The target is a Rieske domain-containing protein from Candidatus Curtissbacteria.

Target sequence: MPRVKVAFFNEIAEGGLKKVEAGGEPIALYKLGGQIYATSNTCTHEGCIIDENHQMHNDVVECTCHGSQFDIKTGAVILPPAIEPLKTYKTEVVGEEIYVEV

Starting nanobody (VHH), numbered sequentially along the chain: QLQLVETGGGLVKPGGSLRLSCVVSGFTLSDYVMAWVRQAPGKELEWVSTINTKRGRTYYEDSVRGRFTISTDNAKNTLYLQMSSLKPEDTAVYYCARFYPDEELGRAVFDPWGQGTQVTVSS

Co-folded model of the target and the binder:
Amino acid sequence: MPRVKVAFFNEIAEGGLKKVEAGGEPIALYKLGGQIYATSNTCTHEGCIIDENHQMHNDVVECTCHGSQFDIKTGAVILPPAIEPLKTYKTEVVGEEIYVEV
Amino acid sequence: QLQLVETGGGLVKPGGSLRLSCVVSGFTLSDYVMAWVRQAPGKELEWVSTINTKRGRTYYEDSVRGRFTISTDNAKNTLYLQMSSLKPEDTAVYYCARFYPDEELGRAVFDPWGQGTQVTVSS
Repeated sequence: MPRVKVAFFNEIAEGGLKKVEAGGEPIALYKLGGQIYATSNTCTHEGCIIDENHQMHNDVVECTCHGSQFDIKTGAVILPPAIEPLKTYKTEVVGEEIYVEV
Repeated sequence: QLQLVETGGGLVKPGGSLRLSCVVSGFTLSDYVMAWVRQAPGKELEWVSTINTKRGRTYYEDSVRGRFTISTDNAKNTLYLQMSSLKPEDTAVYYCARFYPDEELGRAVFDPWGQGTQVTVSS
């Protein structure tokens, strides 16, 4: 799978989220405990845009449109109304650069 | 034995109010995320509202926000849906349900369900 540079590591605050685009897909990047995780930036409930409508709770992202919550590491649904998990992406930090495998 | 029993439905005129109740037995309601869902005639199930009592958070589907209020009475192990400004579009069978994730697939699951209570909003 091709790997795309999407951001610098220090662009994302600890406990924060940044939207990026890779392979034509909107992706949310999360920094937690110095690690980078990546999910789709589109909530599976009704397509709400997560980086614009979110609250972070450690390793859980809440989509504030309707309150769905997802695990940022696995994409798993933690709270409804979303039924389906978020797609996740493999990430790598090389030096100060973040890559996402799309 | 887990059981959810909905009551409080009925026939009401547009603009009216109803309070639905869901009495829970077999588990402690406040340990779980609870929801109201509804099914209008000929339609699929539609999520209405969610309460997460441990975090004190409530959530509503767009068309009911500002008109419906989800709440609990933990001493009675009972979930409520206060409905006001009712519209004909609110006509449906209303169910309470418990949510939790499917550990294997990471999907949301509704289990158990109540039997439902009919709400009919009609002139």

All structures and effects on binding described here are computed predictions, not laboratory measurements.

The first candidate carries T50V in CDR2, where the binder's threonine grazes target P80. Relative to the starting design, predicted binding deteriorates. The variant cannot be placed reliably on the target. Valine is close to threonine in size, so the missing hydroxyl may be responsible. The starting design remains the current lead.

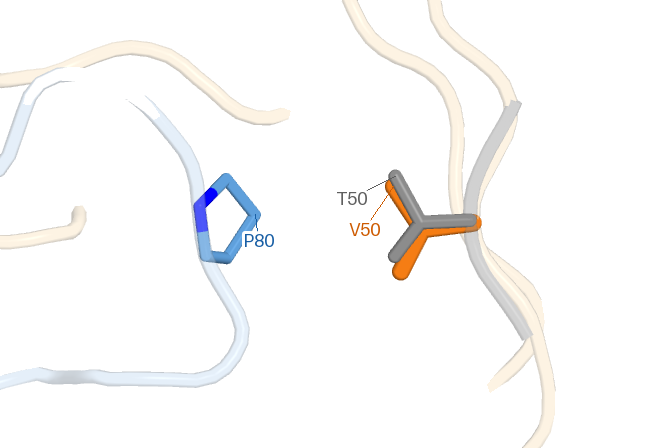
T50V overlaid on the earlier design's pose beside target P80, with the old side chain gray, the new one orange and the target blue. The close-ups each come from a single predicted structure, whose polar contacts are dashed; the discussion ignores those that don't recur across predictions.

R55Y replaces a CDR2 arginine that has no lasting contact with the target. In predicted binding, this variant is essentially unchanged. Tyrosine finds no partner either, which probably explains why the lost charge matters so little. R55 stays.

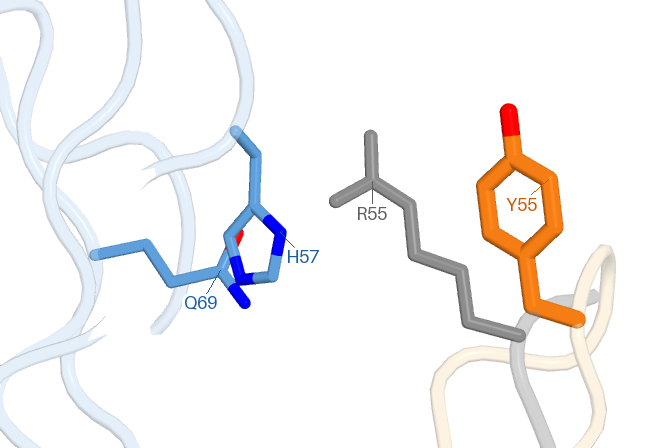
R55Y with target H57 and Q69.

Y59R+L105G alters a CDR2 tyrosine resting against target G67 and a CDR3 leucine that brushes target P85. Compared with the current lead, this binder shows a loss of predicted affinity and is dropped. No dependable bound arrangement emerges. Removing the aromatic ring or loosening CDR3 with glycine could each do harm, and the pair does not separate these effects.

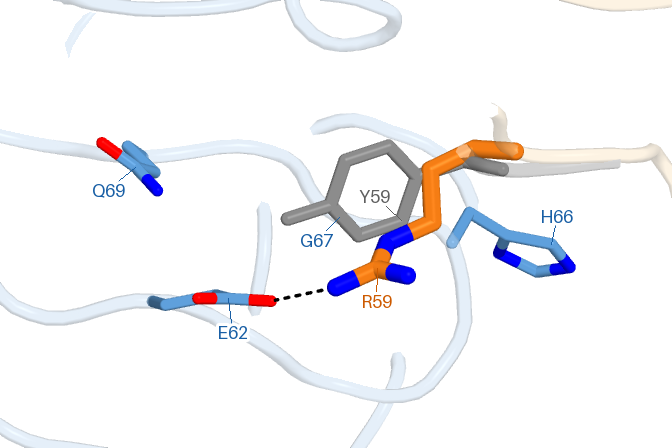
Y59R with target E62, H66, G67 and Q69.

D31S changes a CDR1 aspartate that does not engage the target consistently. Modelled binding stays about level with the current lead. Serine is equally uninvolved, suggesting that this position lies outside the working interface, and the replacement is not kept.

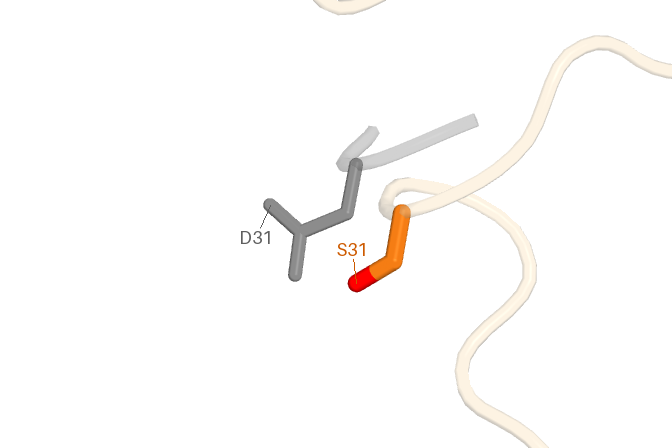
D31S, with no target residue near enough to draw.

F99W enlarges a CDR3 aromatic residue that lies against target P80. Relative to the current lead, predicted binding deteriorates, and the complex no longer has a well-defined geometry. Aromatic rings often stack well on proline, but the space here may be too tight for tryptophan's double ring. F99 stays.

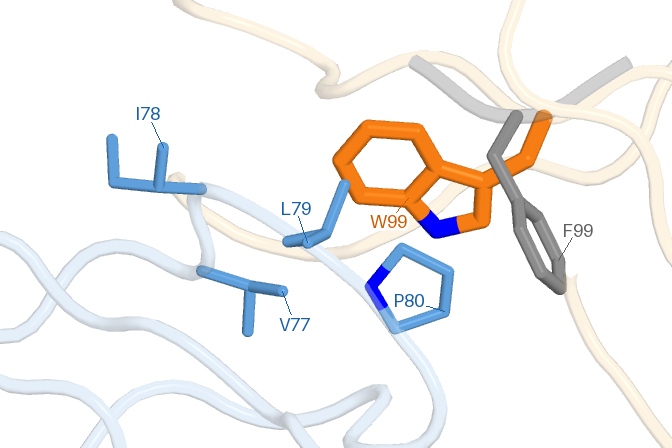
F99W with target V77, I78, L79 and P80.

L105Q puts a polar amide in place of the CDR3 leucine at the edge of target P85. As far as computed binding goes, the variant is about unchanged. Glutamine makes the same glancing contact, while binder A108 gains contact with target V77. Leucine's hydrophobicity seems to contribute little here, and the current lead stands.

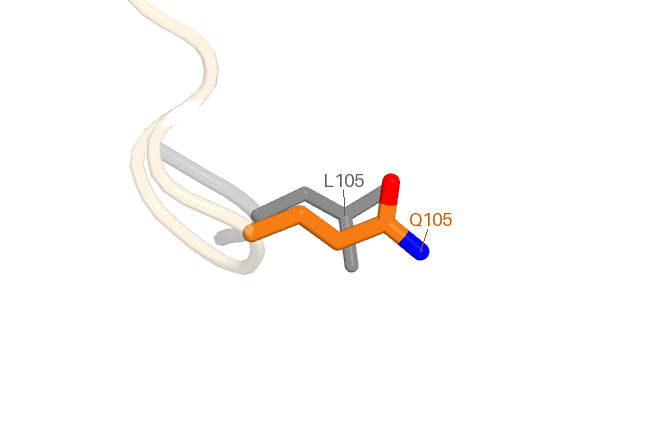
L105Q, with no target residue within drawing range.

A108F concerns a CDR3 alanine that sits against target I83 and shares a backbone-to-backbone hydrogen bond with it. Compared with the current lead, this candidate shows a large loss of predicted affinity and is discarded. It has no convincing placement on the target. Such a hydrogen bond holds two main chains close together, probably leaving no room for a phenyl ring.

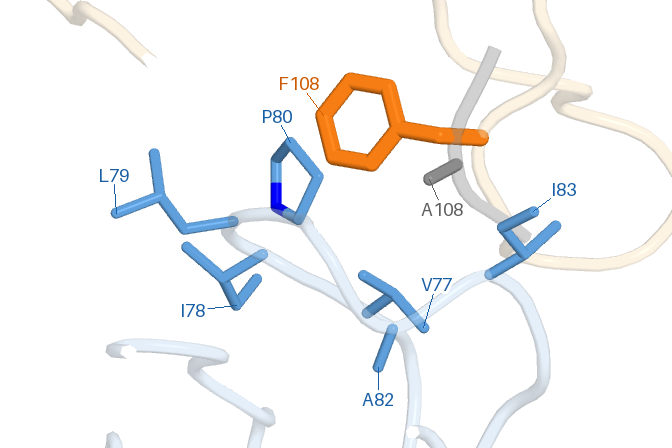
A108F with target V77, I78, L79, P80, A82 and I83.

A108G removes the methyl group from that same alanine beside target I83. Predicted binding goes up, and this candidate becomes the current lead. Glycine keeps the backbone hydrogen bond but gives up the packing against I83, and binder R107 loses its packing against target E84 while retaining their salt bridge. These losses do not explain the gain; perhaps glycine lets the backbone pair with less strain.

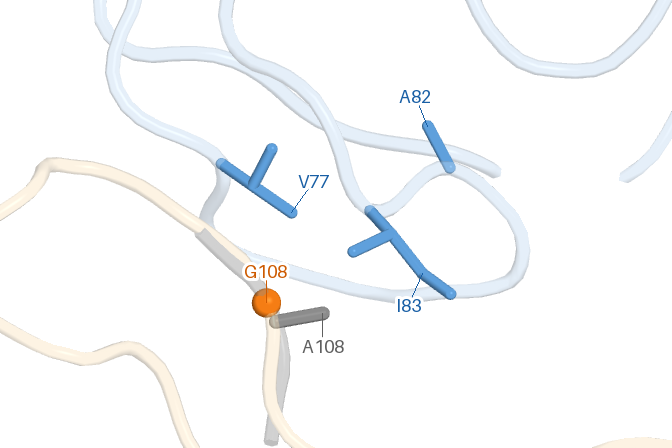
A108G with target V77, A82 and I83.

F110S replaces a CDR3 phenylalanine that contacts target P80 and I83. Relative to the current lead, modelled binding deteriorates sharply, and the binder's position becomes uncertain. A small polar serine presumably cannot cover this nonpolar patch, and the ring may also support the shape of CDR3. F110 is retained.

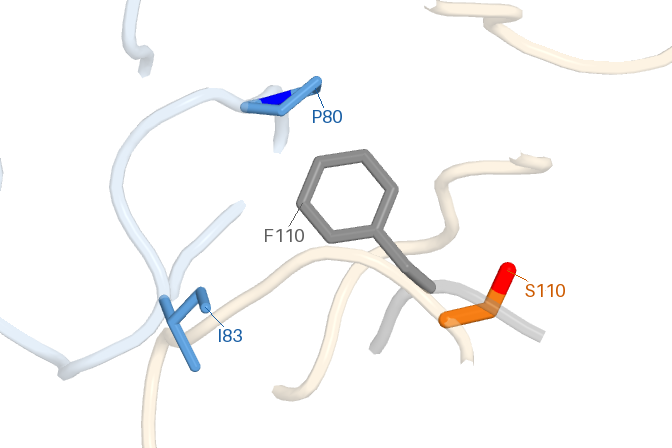
F110S overlaid on the earlier design's pose, with target P80 and I83.

G106K adds a long side chain to a CDR3 position whose backbone hydrogen-bonds to the backbone of target V77. In predicted binding, the variant is improved. The hydrogen bond survives, and lysine now lies against target A76 and P85. With no salt bridge appearing, the likely benefit comes from its methylene groups covering these nonpolar residues. G106K joins A108G in the current lead.

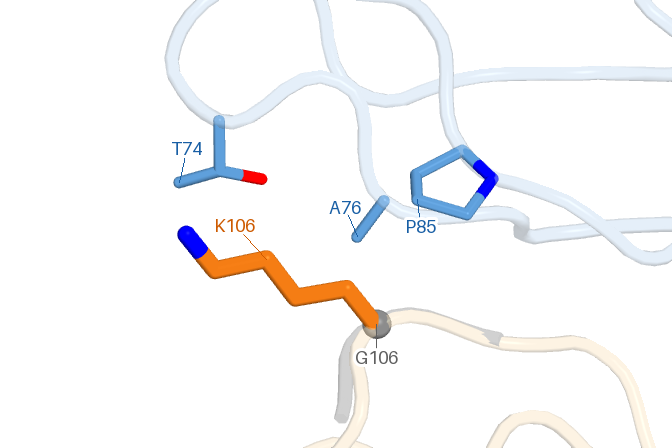
G106K with target T74, A76 and P85.

Y100R exchanges a CDR3 tyrosine that has no persistent partner on the target. Compared with the current lead, the binder shows little change in expected affinity, so Y100 stays. Arginine makes no stable contact either. Even next door to an interface residue such as binder F99, a side chain can apparently contribute little.

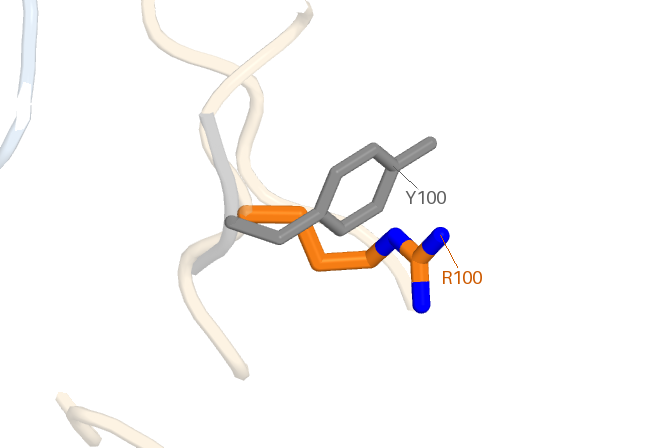
Y100R, with no target residue close enough to show.

G108Y places an aromatic ring on the CDR3 glycine that pairs with the backbone of target I83. Predicted binding falls far below that of the current lead, with no reliable complex to inspect. Tyrosine thus behaves like phenylalanine. The order of glycine, then alanine, then the aromatics suggests a site with very little room, and G108 is kept.

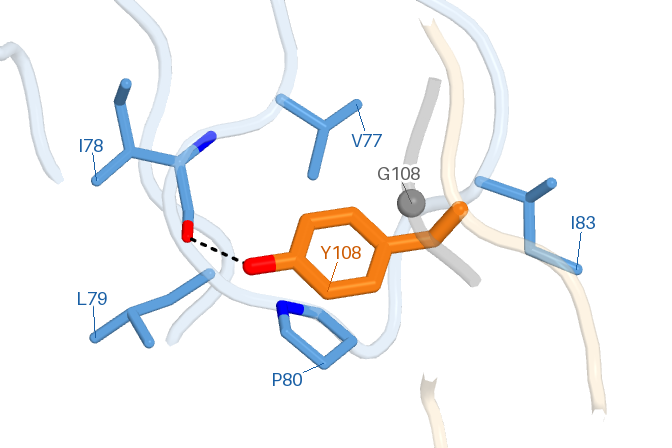
G108Y with target V77, I78, L79, P80 and I83.

P101K replaces a CDR3 proline in light contact with target V77 and I78. Relative to the current lead, computed binding deteriorates. Lysine settles against target I78, but binder F110 loses its contact with target I83. Proline restricts the backbone and may help position the rest of the loop, so a local gain could carry a cost elsewhere. P101 stays.

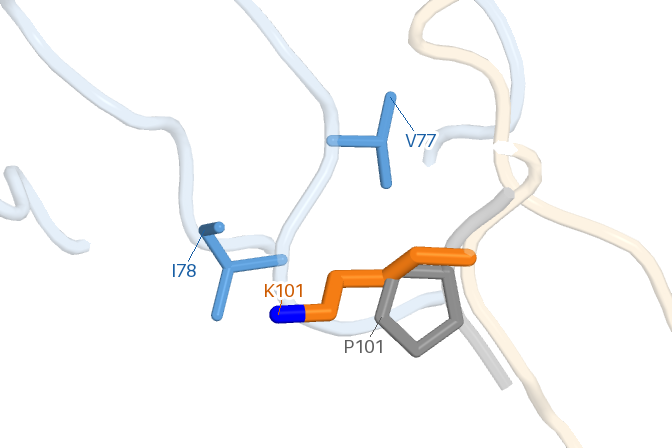
P101K with target V77 and I78.

Y59N shortens the CDR2 tyrosine, which in the current lead hydrogen-bonds to target E62 and rests on target H66 and G67. In predicted binding, this variant is severely impaired and is set aside. Asparagine trades those contacts for a hydrogen bond to the H66 backbone. In the binder's framework, W47 loses its packing with target H45, and D62 its packing with H66. Binder F99 gains contact with target V77, and binder D62 is no longer near the like-charged target E46, but these changes evidently do not compensate. A ring at position 59 probably helps seat this whole side of the binder.

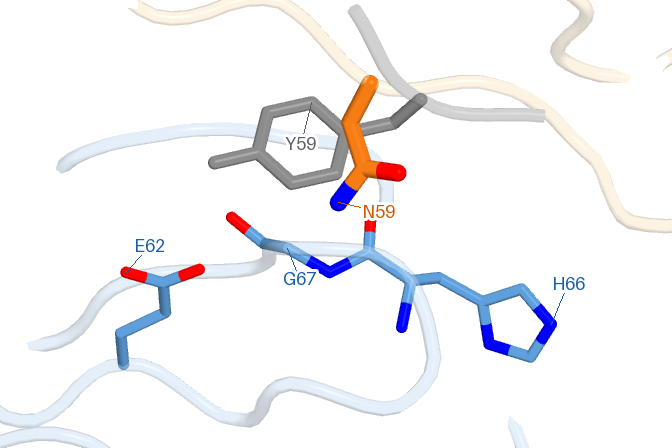
Y59N with target E62, H66 and G67.

L105S puts a small polar residue in place of the CDR3 leucine, which by now has no regular contact with the target. Compared with the current lead, the binder shows a gain in predicted affinity, and L105S is carried forward. Serine only skims target P85, and binder Y59 loses its hydrogen bond to target E62, so the contacts offer no clear explanation. Since glutamine was neutral in an earlier background, size or loop geometry may matter more than polarity alone.

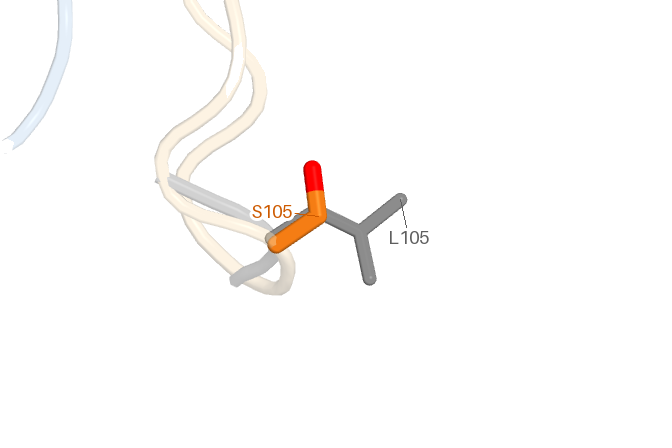
L105S, with no target residue near enough to draw.

R107L removes the charge from the CDR3 arginine that forms a salt bridge with target E84. Modelled binding is roughly flat against the current lead. Leucine leans on E84 instead, and binder Y59 regains its hydrogen bond to target E62. These contacts may offset the lost salt bridge, or the bridge may be worth little to begin with. R107 stays.

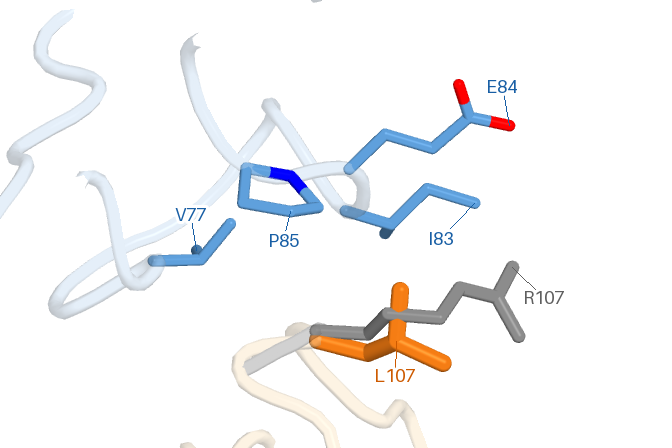
R107L with target V77, I83, E84 and P85.

N52V+Y59H changes two CDR2 residues, an asparagine that just reaches target L79 and the tyrosine lying on target H66 and G67. Relative to the current lead, predicted binding improves, and both replacements are kept. Valine packs against L79, a natural hydrophobic pairing, while histidine preserves the contacts with H66 and G67. Its flat ring plausibly supplies what asparagine at position 59 lacked, but neither replacement is tested alone, so the credit belongs to the pair.

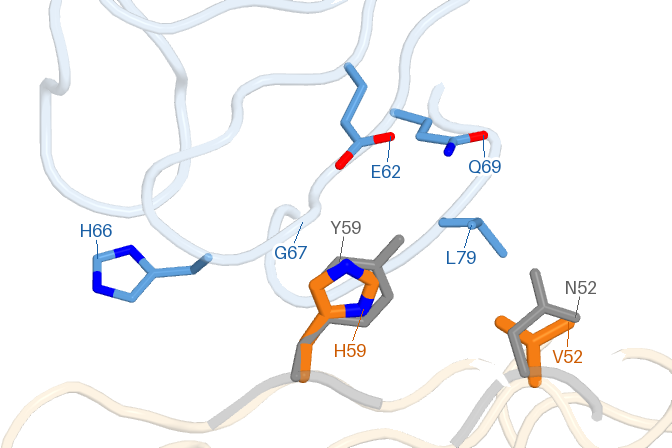
N52V+Y59H with target E62, H66, G67, Q69 and L79.

This candidate is the best design overall, carrying N52V+Y59H+L105S+G106K+A108G. Its predicted binding is far better than that of the starting design, and its interface is modelled with confidence.

Final sequence: QLQLVETGGGLVKPGGSLRLSCVVSGFTLSDYVMAWVRQAPGKELEWVSTIVTKRGRTHYEDSVRGRFTISTDNAKNTLYLQMSSLKPEDTAVYYCARFYPDEESKRGVFDPWGQGTQVTVSS

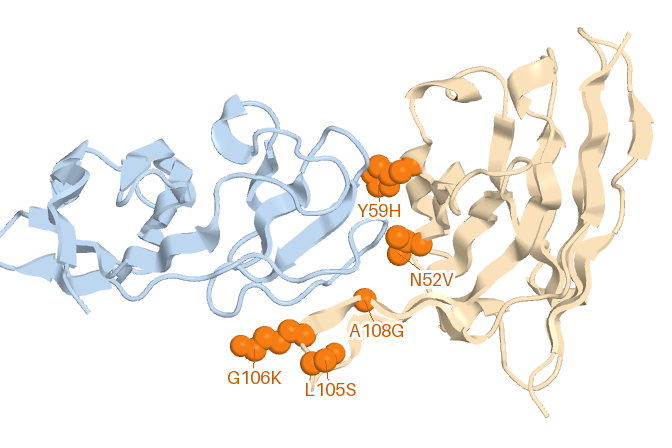
The whole final complex, with the target pale blue, the binder pale orange and the side chains that differ from the start as orange spheres.

Against this target, the predictions favor a binder that covers the nonpolar loop from I78 to I83 with closely fitting side chains. Binder V33, F99 and F110 gather around target P80, with threonine preferred to valine at position 50, and binder V52 meets target L79. Alongside, binder W47 lies against target H45, H66 and P81, and a ring at position 59, tyrosine or histidine, covers target H66 and G67. Polar contacts join binder R57 to target E62 and binder D62 to target H66, though these two binder residues, like V33 and W47, are never varied.

In CDR3, the predictions favor backbone hydrogen bonds from positions 106 and 108 to target V77 and I83, with lysine at 106 to reach target A76 and P85, glycine at 108 and a small serine at 105. The charge at binder position 107 appears replaceable, and the replacements tried at 31, 55 and 100 make little difference. The changes to avoid on the binder are a bulky residue at 108, a larger ring at 99, a small polar residue in place of the ring at 59 or 110, and lysine in place of the proline at 101.